The target is a PARCEL domain-containing protein from the Mycoplasma mycoides group.

Target sequence: MNKIIQQPIYNADKTECLQIGYDLFNNQISIIPFLPTTKKVPSVLPKEITSLAQAFEDNENEFIDGIQHWDTSNITDMWGVFVGASNFNQDISMWNTSNVTSMNYMFSGCEEFNQDISKWDVSNVLDISYMFEYTNSFNQDISKMNFNKLMEWTGWCYYSYIEERLKYWPTKILEWQLLIN

Starting binder, a 92-residue minibinder: MTAAERHAVALRVARRLAPDATILALESYRLEDGRSVVDAYLAYPDGEERVLIVVFRQRPGKPVEIVALYGYLPEEEGRAKAERLREKRIDQ

Predicted structure:
């Protein structure tokens, strides 16, 4: 059972979040997921939040104004941040990912997403299972991203544009796959 | 892919990851979700022992793939995940 610490507050038509909600779940302070209609959020991310899990699940918008300003340096969990956000295509390359350990499902179902995230520091990421599942527009070379601690990548690119473009794959994953033959 | 073939792949992975280790044993098994696993028991020259866990998946009509590697990183979280994986083991 989640313990709500701060309630989210929205404008009348539910397109702008005026106050970010967060709760305590599994000993981690987690953002309360935004309504799918949300296209604007506060520019300041409360420092207490360490998980953005499912924050923008099924979001309907191409851009969510405010997230470009978020300080994500305290975030450790990005599980499914944009899962099902089929229109989402915003530059979030400035996000600090250096403390993130989970990116499972982060862009799963983001059919329009095609932003260059190859400069993200992913050295602490342990799991990218289904991260790019169904990303039909994602056409970025991520081969140089250093997944130094990666342990699990089940289905990481299933049904995506890059699934058949092995030269774009993280070198670690490609090298292990080549040992099968 | 047979268990023997998965053993051969796991040996290649172990030699790449742990070239200084002796491979003591290999054990293969299946998980409840249909993935196949090979545990490679490693002994290092300094007496340390580790278990390298190689997880395989094959979608119908697709080539077999490696989808996870556990147990060769020193992180406590990696070890905990390996233990939880083994709890889902079924006999072969």
């Amino acid at each position: 059972m989640n313990k709500i610490i701060q309630q989210p507050i929205y404008n009348a038509d539910k397109t702008e979040c005026l106050q970010i909600g967060y709760d305590l779940f599994n000993n981690q302070i987690s953002i309360i997921p935004f309504l799918p209609t949300t296209k604007k959020v506060p520019s300041v991310l409360p420092k207490e939040i360490t998980s953005l899990a499912q924050a923008f699940e099924d979001n309907e918008n191409e851009f969510i104004d405010g997230i470009q300003h978020w300080d994500t340096s305290n975030i450790t969990d990005m599980w499914g941040v944009f899962v099902g956000a089929s229109n989402f295509n915003q530059d979030i390359s400035m996000w600090n990912t250096s403390n993130v350990t989970s990116m499972n499902y982060m862009f799963s179902g983001c059919e329009e997403f095609n932003q260059d995230i190859s400069k993200w520091d992913v050295s602490n990421v342990l799991d990218i299972s289904y991260m790019f599942e169904y990303t039909n527009s994602f056409n970025q070379d991520i081969s140089k991203m250093n997944f130094n601690k990666l342990m699990e990548w089940t289905g990481w690119c299933y049904y995506s544009y890059i699934e058949e473009r092995l030269k774009y794959w993280p070198t670690k994953i490609l090298e292990w796959q080549l040992l099968i033959n | 892919m047979t268990a023997a073939e998965r053993h051969a792949v796991a040996l290649r992975v172990a030699r790449r990851l742990a070239p200084d280790a002796t491979i003591l044993a290999l054990e293969s098994y299946r998980l409840e979700d249909g993935r196949s696993v090979v545990d490679a028991y490693l002994a290092y020259p300094d007496g340390e022992e580790r278990v390298l866990i190689v997880v395989f998946r094959q979608r119908p009509g697709k080539p077999v793939e490696i989808v996870a590697l556990y147990g060769y990183l020193p992180e406590e979280e990696g070890r905990a995940k390996a233990e939880r994986l083994r709890e889902k083991r079924i006999d072969q």

All structures and outcomes here are computed predictions, and none has been confirmed by experiment.

## Trial 1: R59N+V67G+L73K

With R59N+V67G+L73K, predicted binding is far weaker than for the starting design, which remains the parent, the best design so far. In the parent, Arg59 forms a salt bridge with target Glu163, Leu73 rests on target Met151, and Val67 pairs its backbone with target Trp153 and Thr154. The variant cannot be placed reliably. Flexible glycine may loosen the paired strand, but any of the swaps could be responsible.

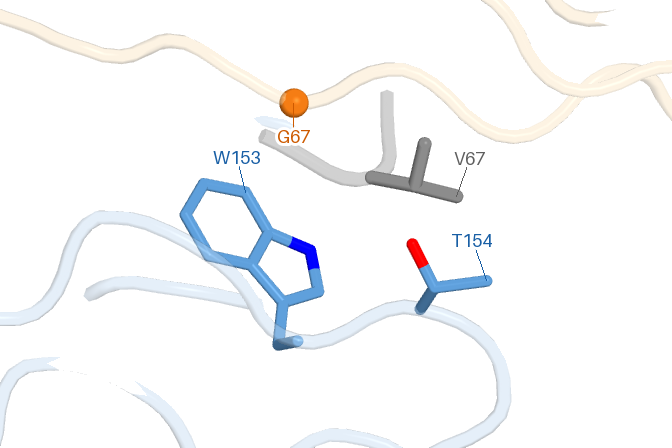
V67G, laid onto the parent's pose near target Trp153 and Thr154, with the old side chain gray, the new one orange and target residues blue. The close-ups each come from a single predicted structure, whose polar contacts are dashed; the discussion ignores those that don't recur across predictions.

## Trial 2: M1Y+R57L+E65L

M1Y+R57L+E65L ranks lower and is dropped. On the binder, Leu57 gives up arginine's hydrogen bond to target Tyr130 and leans on target Tyr158. Leu65 loses glutamate's hydrogen bond to that same Tyr158 and meets target Gln177 instead. Tyr1 gains a hydrogen bond to the backbone of target Ile180, apparently too little to compensate.

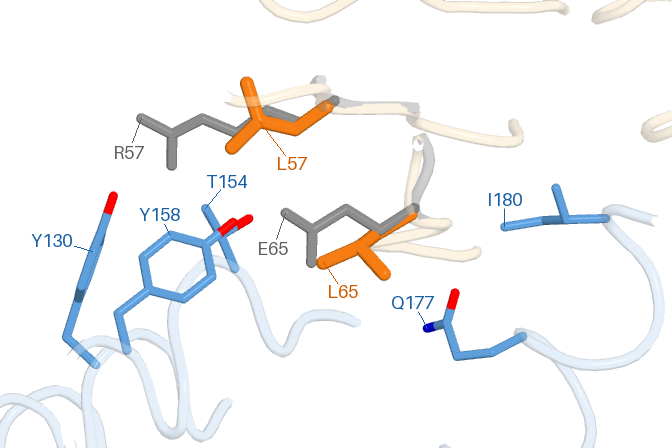
E65L and R57L with target Tyr130, Thr154, Tyr158 and Gln177.

## Trial 3: R16F

R16F leaves predicted binding about the same, so the parent stays. Arginine and phenylalanine at this position in the binder's first helix both lie against target Trp176. Arginine can already cover an aromatic face, which may be why a ring adds nothing.

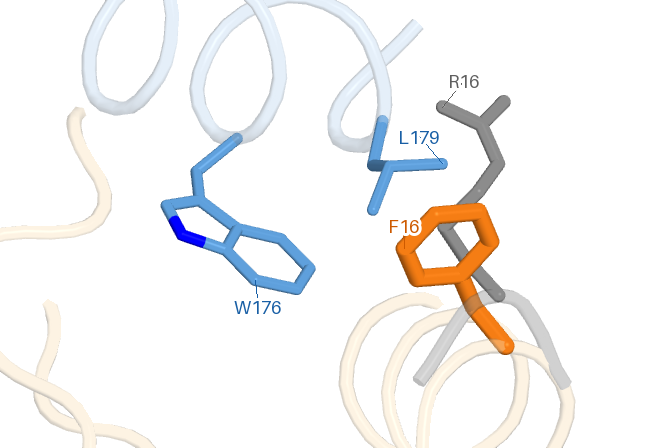
R16F beside target Trp176 and Leu179.

## Trial 4: R57A

R57A is predicted to stabilize the complex and becomes the parent. On the binder's third strand, Arg57 hydrogen-bonds to target Tyr130 and touches Thr154, whereas alanine only grazes target Tyr158. Meanwhile, binder Arg35 gains a hydrogen bond to target Thr154. A small residue may relieve crowding, although that bond also appears in trial 3 without benefit. The loss of the Tyr130 bond now seems an unlikely explanation for trial 2.

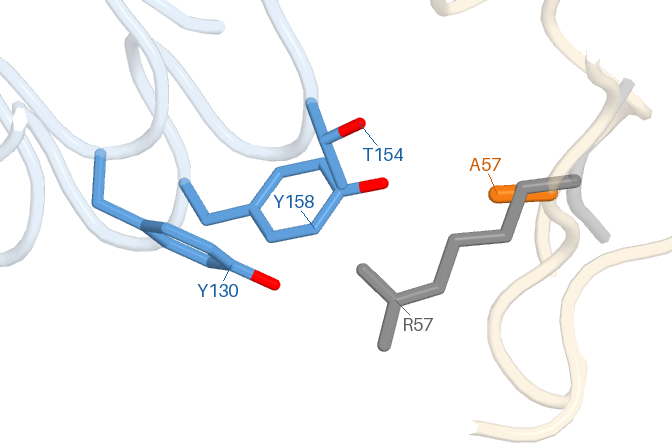
R57A with target Tyr130, Thr154 and Tyr158.

## Trial 5: R12M+R59L+V67M

The model finds R12M+R59L+V67M far less likely to bind, and it is discarded. No dependable complex emerges. The swaps remove the side chains through which binder Arg12 reaches the backbone of target Leu179 and Ile180, and binder Arg59 reaches target Glu163. Methionine also replaces Val67, whose branched shape suits a strand. As in trial 1, positions 59 and 67 change together, so their effects cannot be separated.

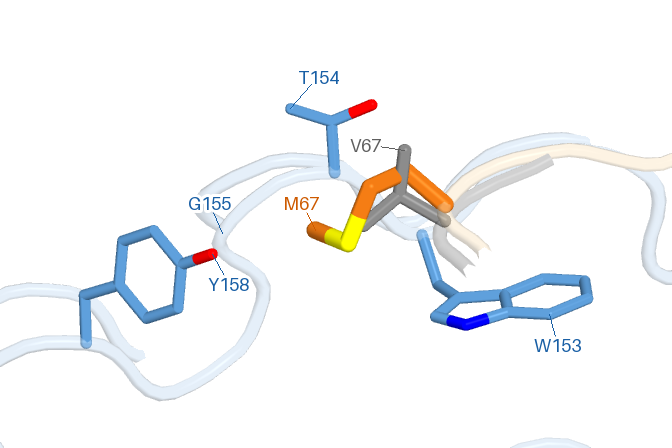
V67M near target Trp153, Thr154 and Tyr158.

## Trial 6: R12F+Y72D+K81P

Predicted binding is weaker with R12F+Y72D+K81P, and the parent is kept. Binder Phe12 lies against target Leu179 but cannot supply arginine's hydrogen bonds. The other swaps remove binder Tyr72's hydrogen bond to the backbone of target Leu150 and binder Lys81's salt bridge with target Asp127. Proline may also disturb the binder's second helix, since it has no backbone hydrogen to donate.

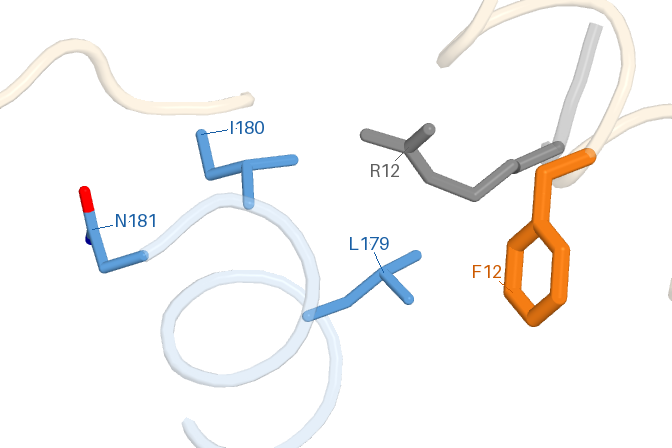
R12F beside target Leu179, Ile180 and Asn181.

## Trial 7: R89A

R89A ranks level with the parent and is not retained. Neither residue in this loop near the binder's end holds a lasting contact with the target. Elsewhere, binder Glu77 leaves target Leu126 and binder Lys81 parts from target Asp127, suggesting that both contacts are dispensable.

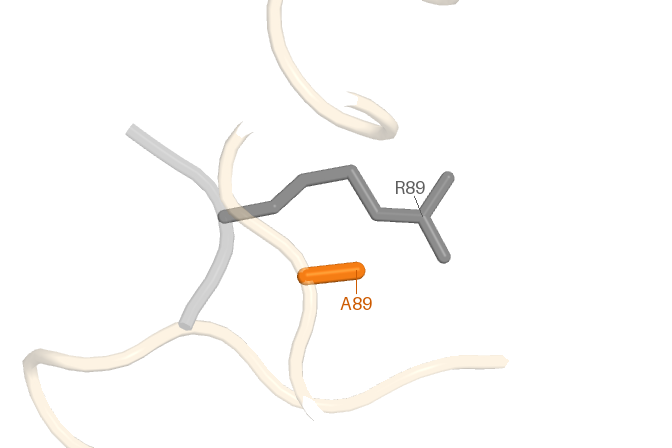
R89A, with no target residue close enough to draw.

## Trial 8: V9I+R12I+Y70L

V9I+R12I+Y70L makes little difference to predicted binding, so the parent stands. Binder Ile9 only brushes target Ile180, and binder Ile12 trades hydrogen bonds for nonpolar contact with target Leu179. Binder Leu70 still covers target Met151 and Glu152, but lacks tyrosine's hydrogen bond to the latter. New contacts, including binder Val13 against target Trp176, may offset these losses. Arg12 is therefore replaceable, at least in this combination.

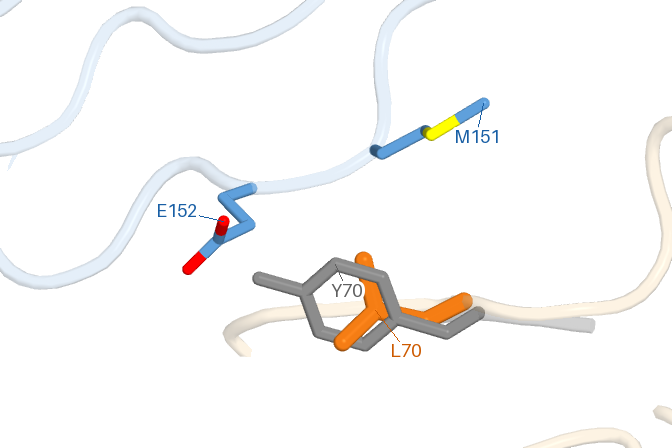
Y70L against target Met151 and Glu152.

## Trial 9: L17I

With L17I, the ranking is essentially unchanged, and the swap is set aside. Leu17, in the binder's first helix, has no consistent target contact in the current parent, while isoleucine reaches target Trp176. As at position 16, offering this tryptophan a different hydrophobic partner brings no predicted gain.

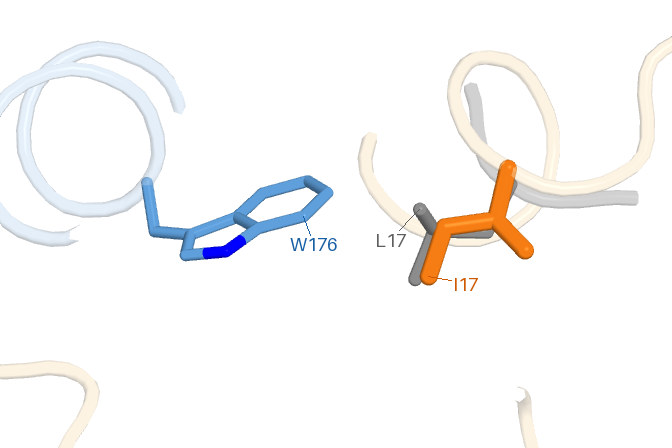
L17I next to target Trp176.

## Trial 10: D91L

By the model, D91L is about as likely to bind as the parent, which stays. Neither side chain engages the target from the binder's tail. A salt bridge appears between binder Glu75 and target Lys149, but this extra contact does not lift the ranking.

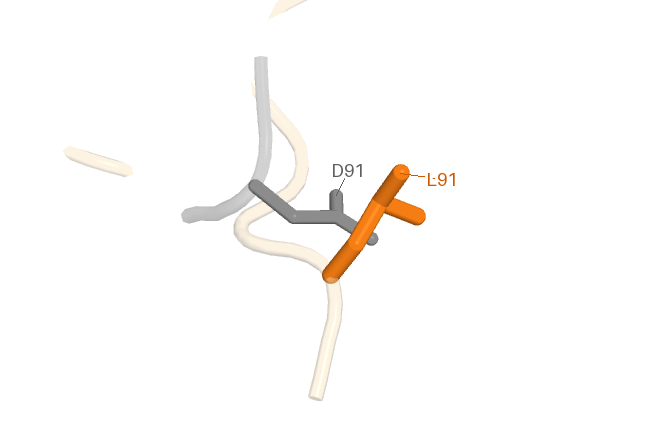
D91L, with the old binder laid onto the new pose and no target residue near enough to draw.

## Trial 11: R12F+R35Y+A68Y

R12F+R35Y+A68Y is predicted to destabilize the complex greatly and is dropped. The model finds no trustworthy arrangement of the two chains. In the parent, Arg35 forms a salt bridge with target Glu152 and a hydrogen bond with Thr154, while binder Ala68 sits against the same glutamate. Two tyrosines could crowd this spot while removing a complementary charge. Binder Phe12, also present in trial 6, may contribute.

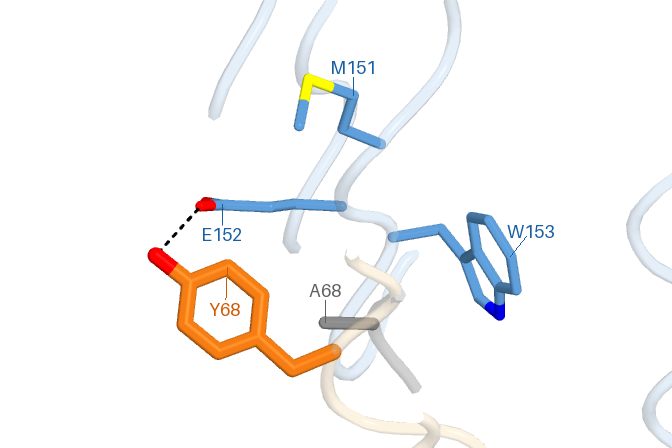
A68Y near target Met151, Glu152 and Trp153.

## Trial 12: K81H

K81H has no clear effect on predicted binding and is not carried forward. Histidine, shorter and mostly uncharged, loses binder Lys81's salt bridge with target Asp127. This single swap supports the view that the bridge matters little, and that trial 6 suffers for another reason.

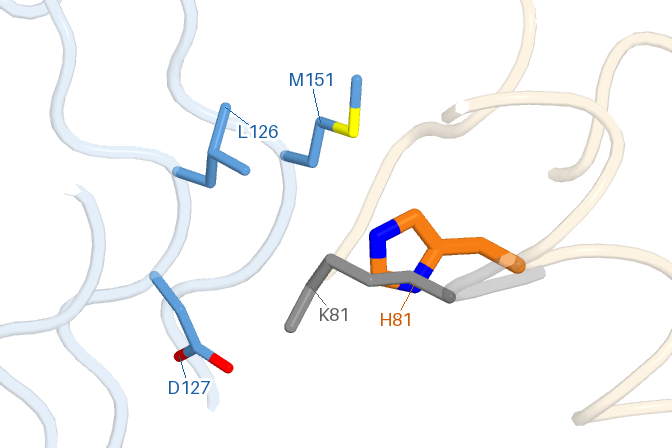
K81H with target Leu126, Asp127 and Met151.

## Trial 13: E65Y+V67A+L69E

E65Y+V67A+L69E ranks far lower, leaving the parent in place. All three swaps lie on the binder's fourth strand, and the binder shifts on the target. Tyr65 touches target Tyr158 without glutamate's hydrogen bond. Ala67 and Glu69 make only glancing contacts, losing the backbone pairing with target Met151, Trp153 and Thr154. Binder Leu69 normally nestles against target Trp153 and Trp176, a nonpolar site that probably suits a negative charge poorly.

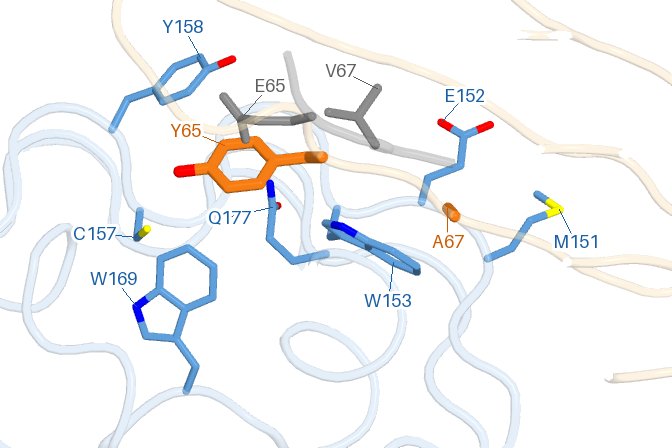
E65Y and V67A with target Met151, Glu152, Trp153 and Tyr158.

## Trial 14: R59W+E65M+E77I

The model rates R59W+E65M+E77I less likely to bind, and it is not kept. Binder Trp59 retains contact with target Tyr158 but loses the salt bridge to Glu163, which binder Lys62 takes over. Binder Met65 leaves target Tyr158 for Trp169 and Gln177, while binder Ile77 touches target Leu126 as glutamate does. The added nonpolar contacts seem a poor exchange for the polar ones around target Tyr158.

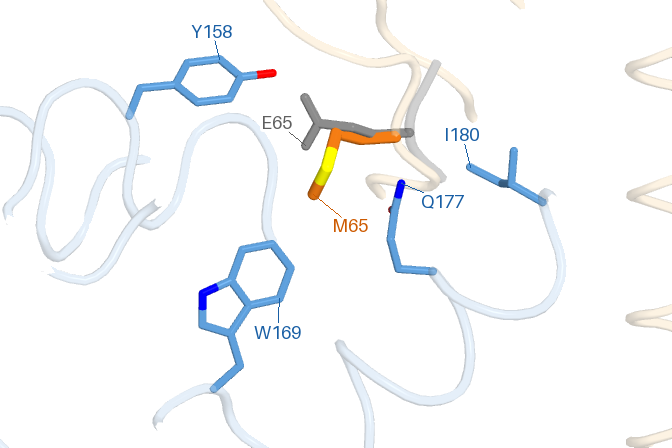
E65M among target Tyr158, Trp169, Gln177 and Ile180.

## Trial 15: S36H+E75P+R84E

Predicted binding is stronger with S36H+E75P+R84E, which becomes the parent. None of these binder positions, 36 on the second strand and 75 and 84 in the second helix, keeps a contact with the target before or after. Binder Val64 gains contact with target Ile180, but it also does so in trial 12, so the contacts do not explain the gain. Proline near the start of a helix might steady the fold, though no swap is isolated.

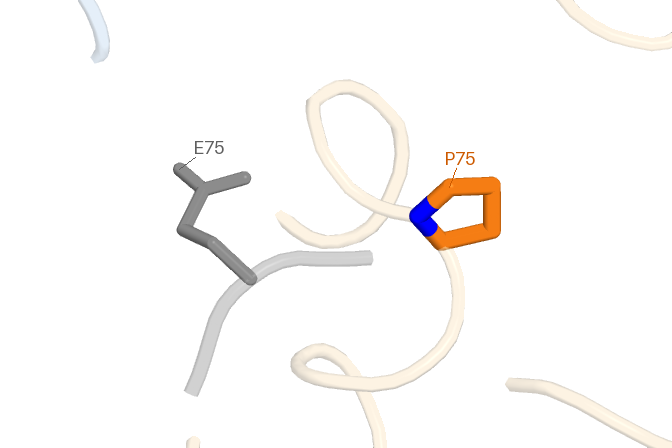
E75P, with the old binder laid onto the new pose and no target residue within drawing range.

## The resulting design

The best design overall carries S36H+R57A+E75P+R84E. It ranks far higher than the starting binder, and its interface is predicted with confidence.

Final sequence: MTAAERHAVALRVARRLAPDATILALESYRLEDGRHVVDAYLAYPDGEERVLIVVFAQRPGKPVEIVALYGYLPPEEGRAKAEELREKRIDQ

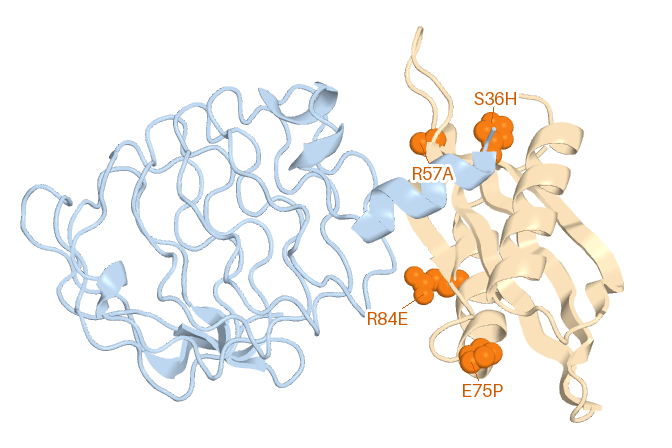
The whole final complex, with the target pale blue, the binder pale orange and side chains that differ from the start as orange spheres.

The predictions favor a binder whose fourth strand pairs with the target backbone from Met151 to Thr154. That means keeping strand-friendly Val67, with hydrophobic Ile66 and Leu69 against target Trp153 and Trp176, and small Ala68 beside target Glu152. The binder's first helix adds contacts with target Trp176, Leu179 and Ile180, and tolerates several substitutions.

Around this core, the model favors polar partners: binder Arg35 for target Glu152 and Thr154, Arg59 for target Glu163, and Glu65 for target Tyr158. Every variant altering binder position 35, 59, 65, 67, 68 or 69 ranks lower, though always with other swaps present. The clearest single preference is for alanine over arginine at binder position 57, and His36, Pro75 and Glu84 are favored as a set. The predictions argue against loosening the paired strand, putting charge against the tryptophans, crowding target Glu152, or trading the polar partners for hydrophobic bulk.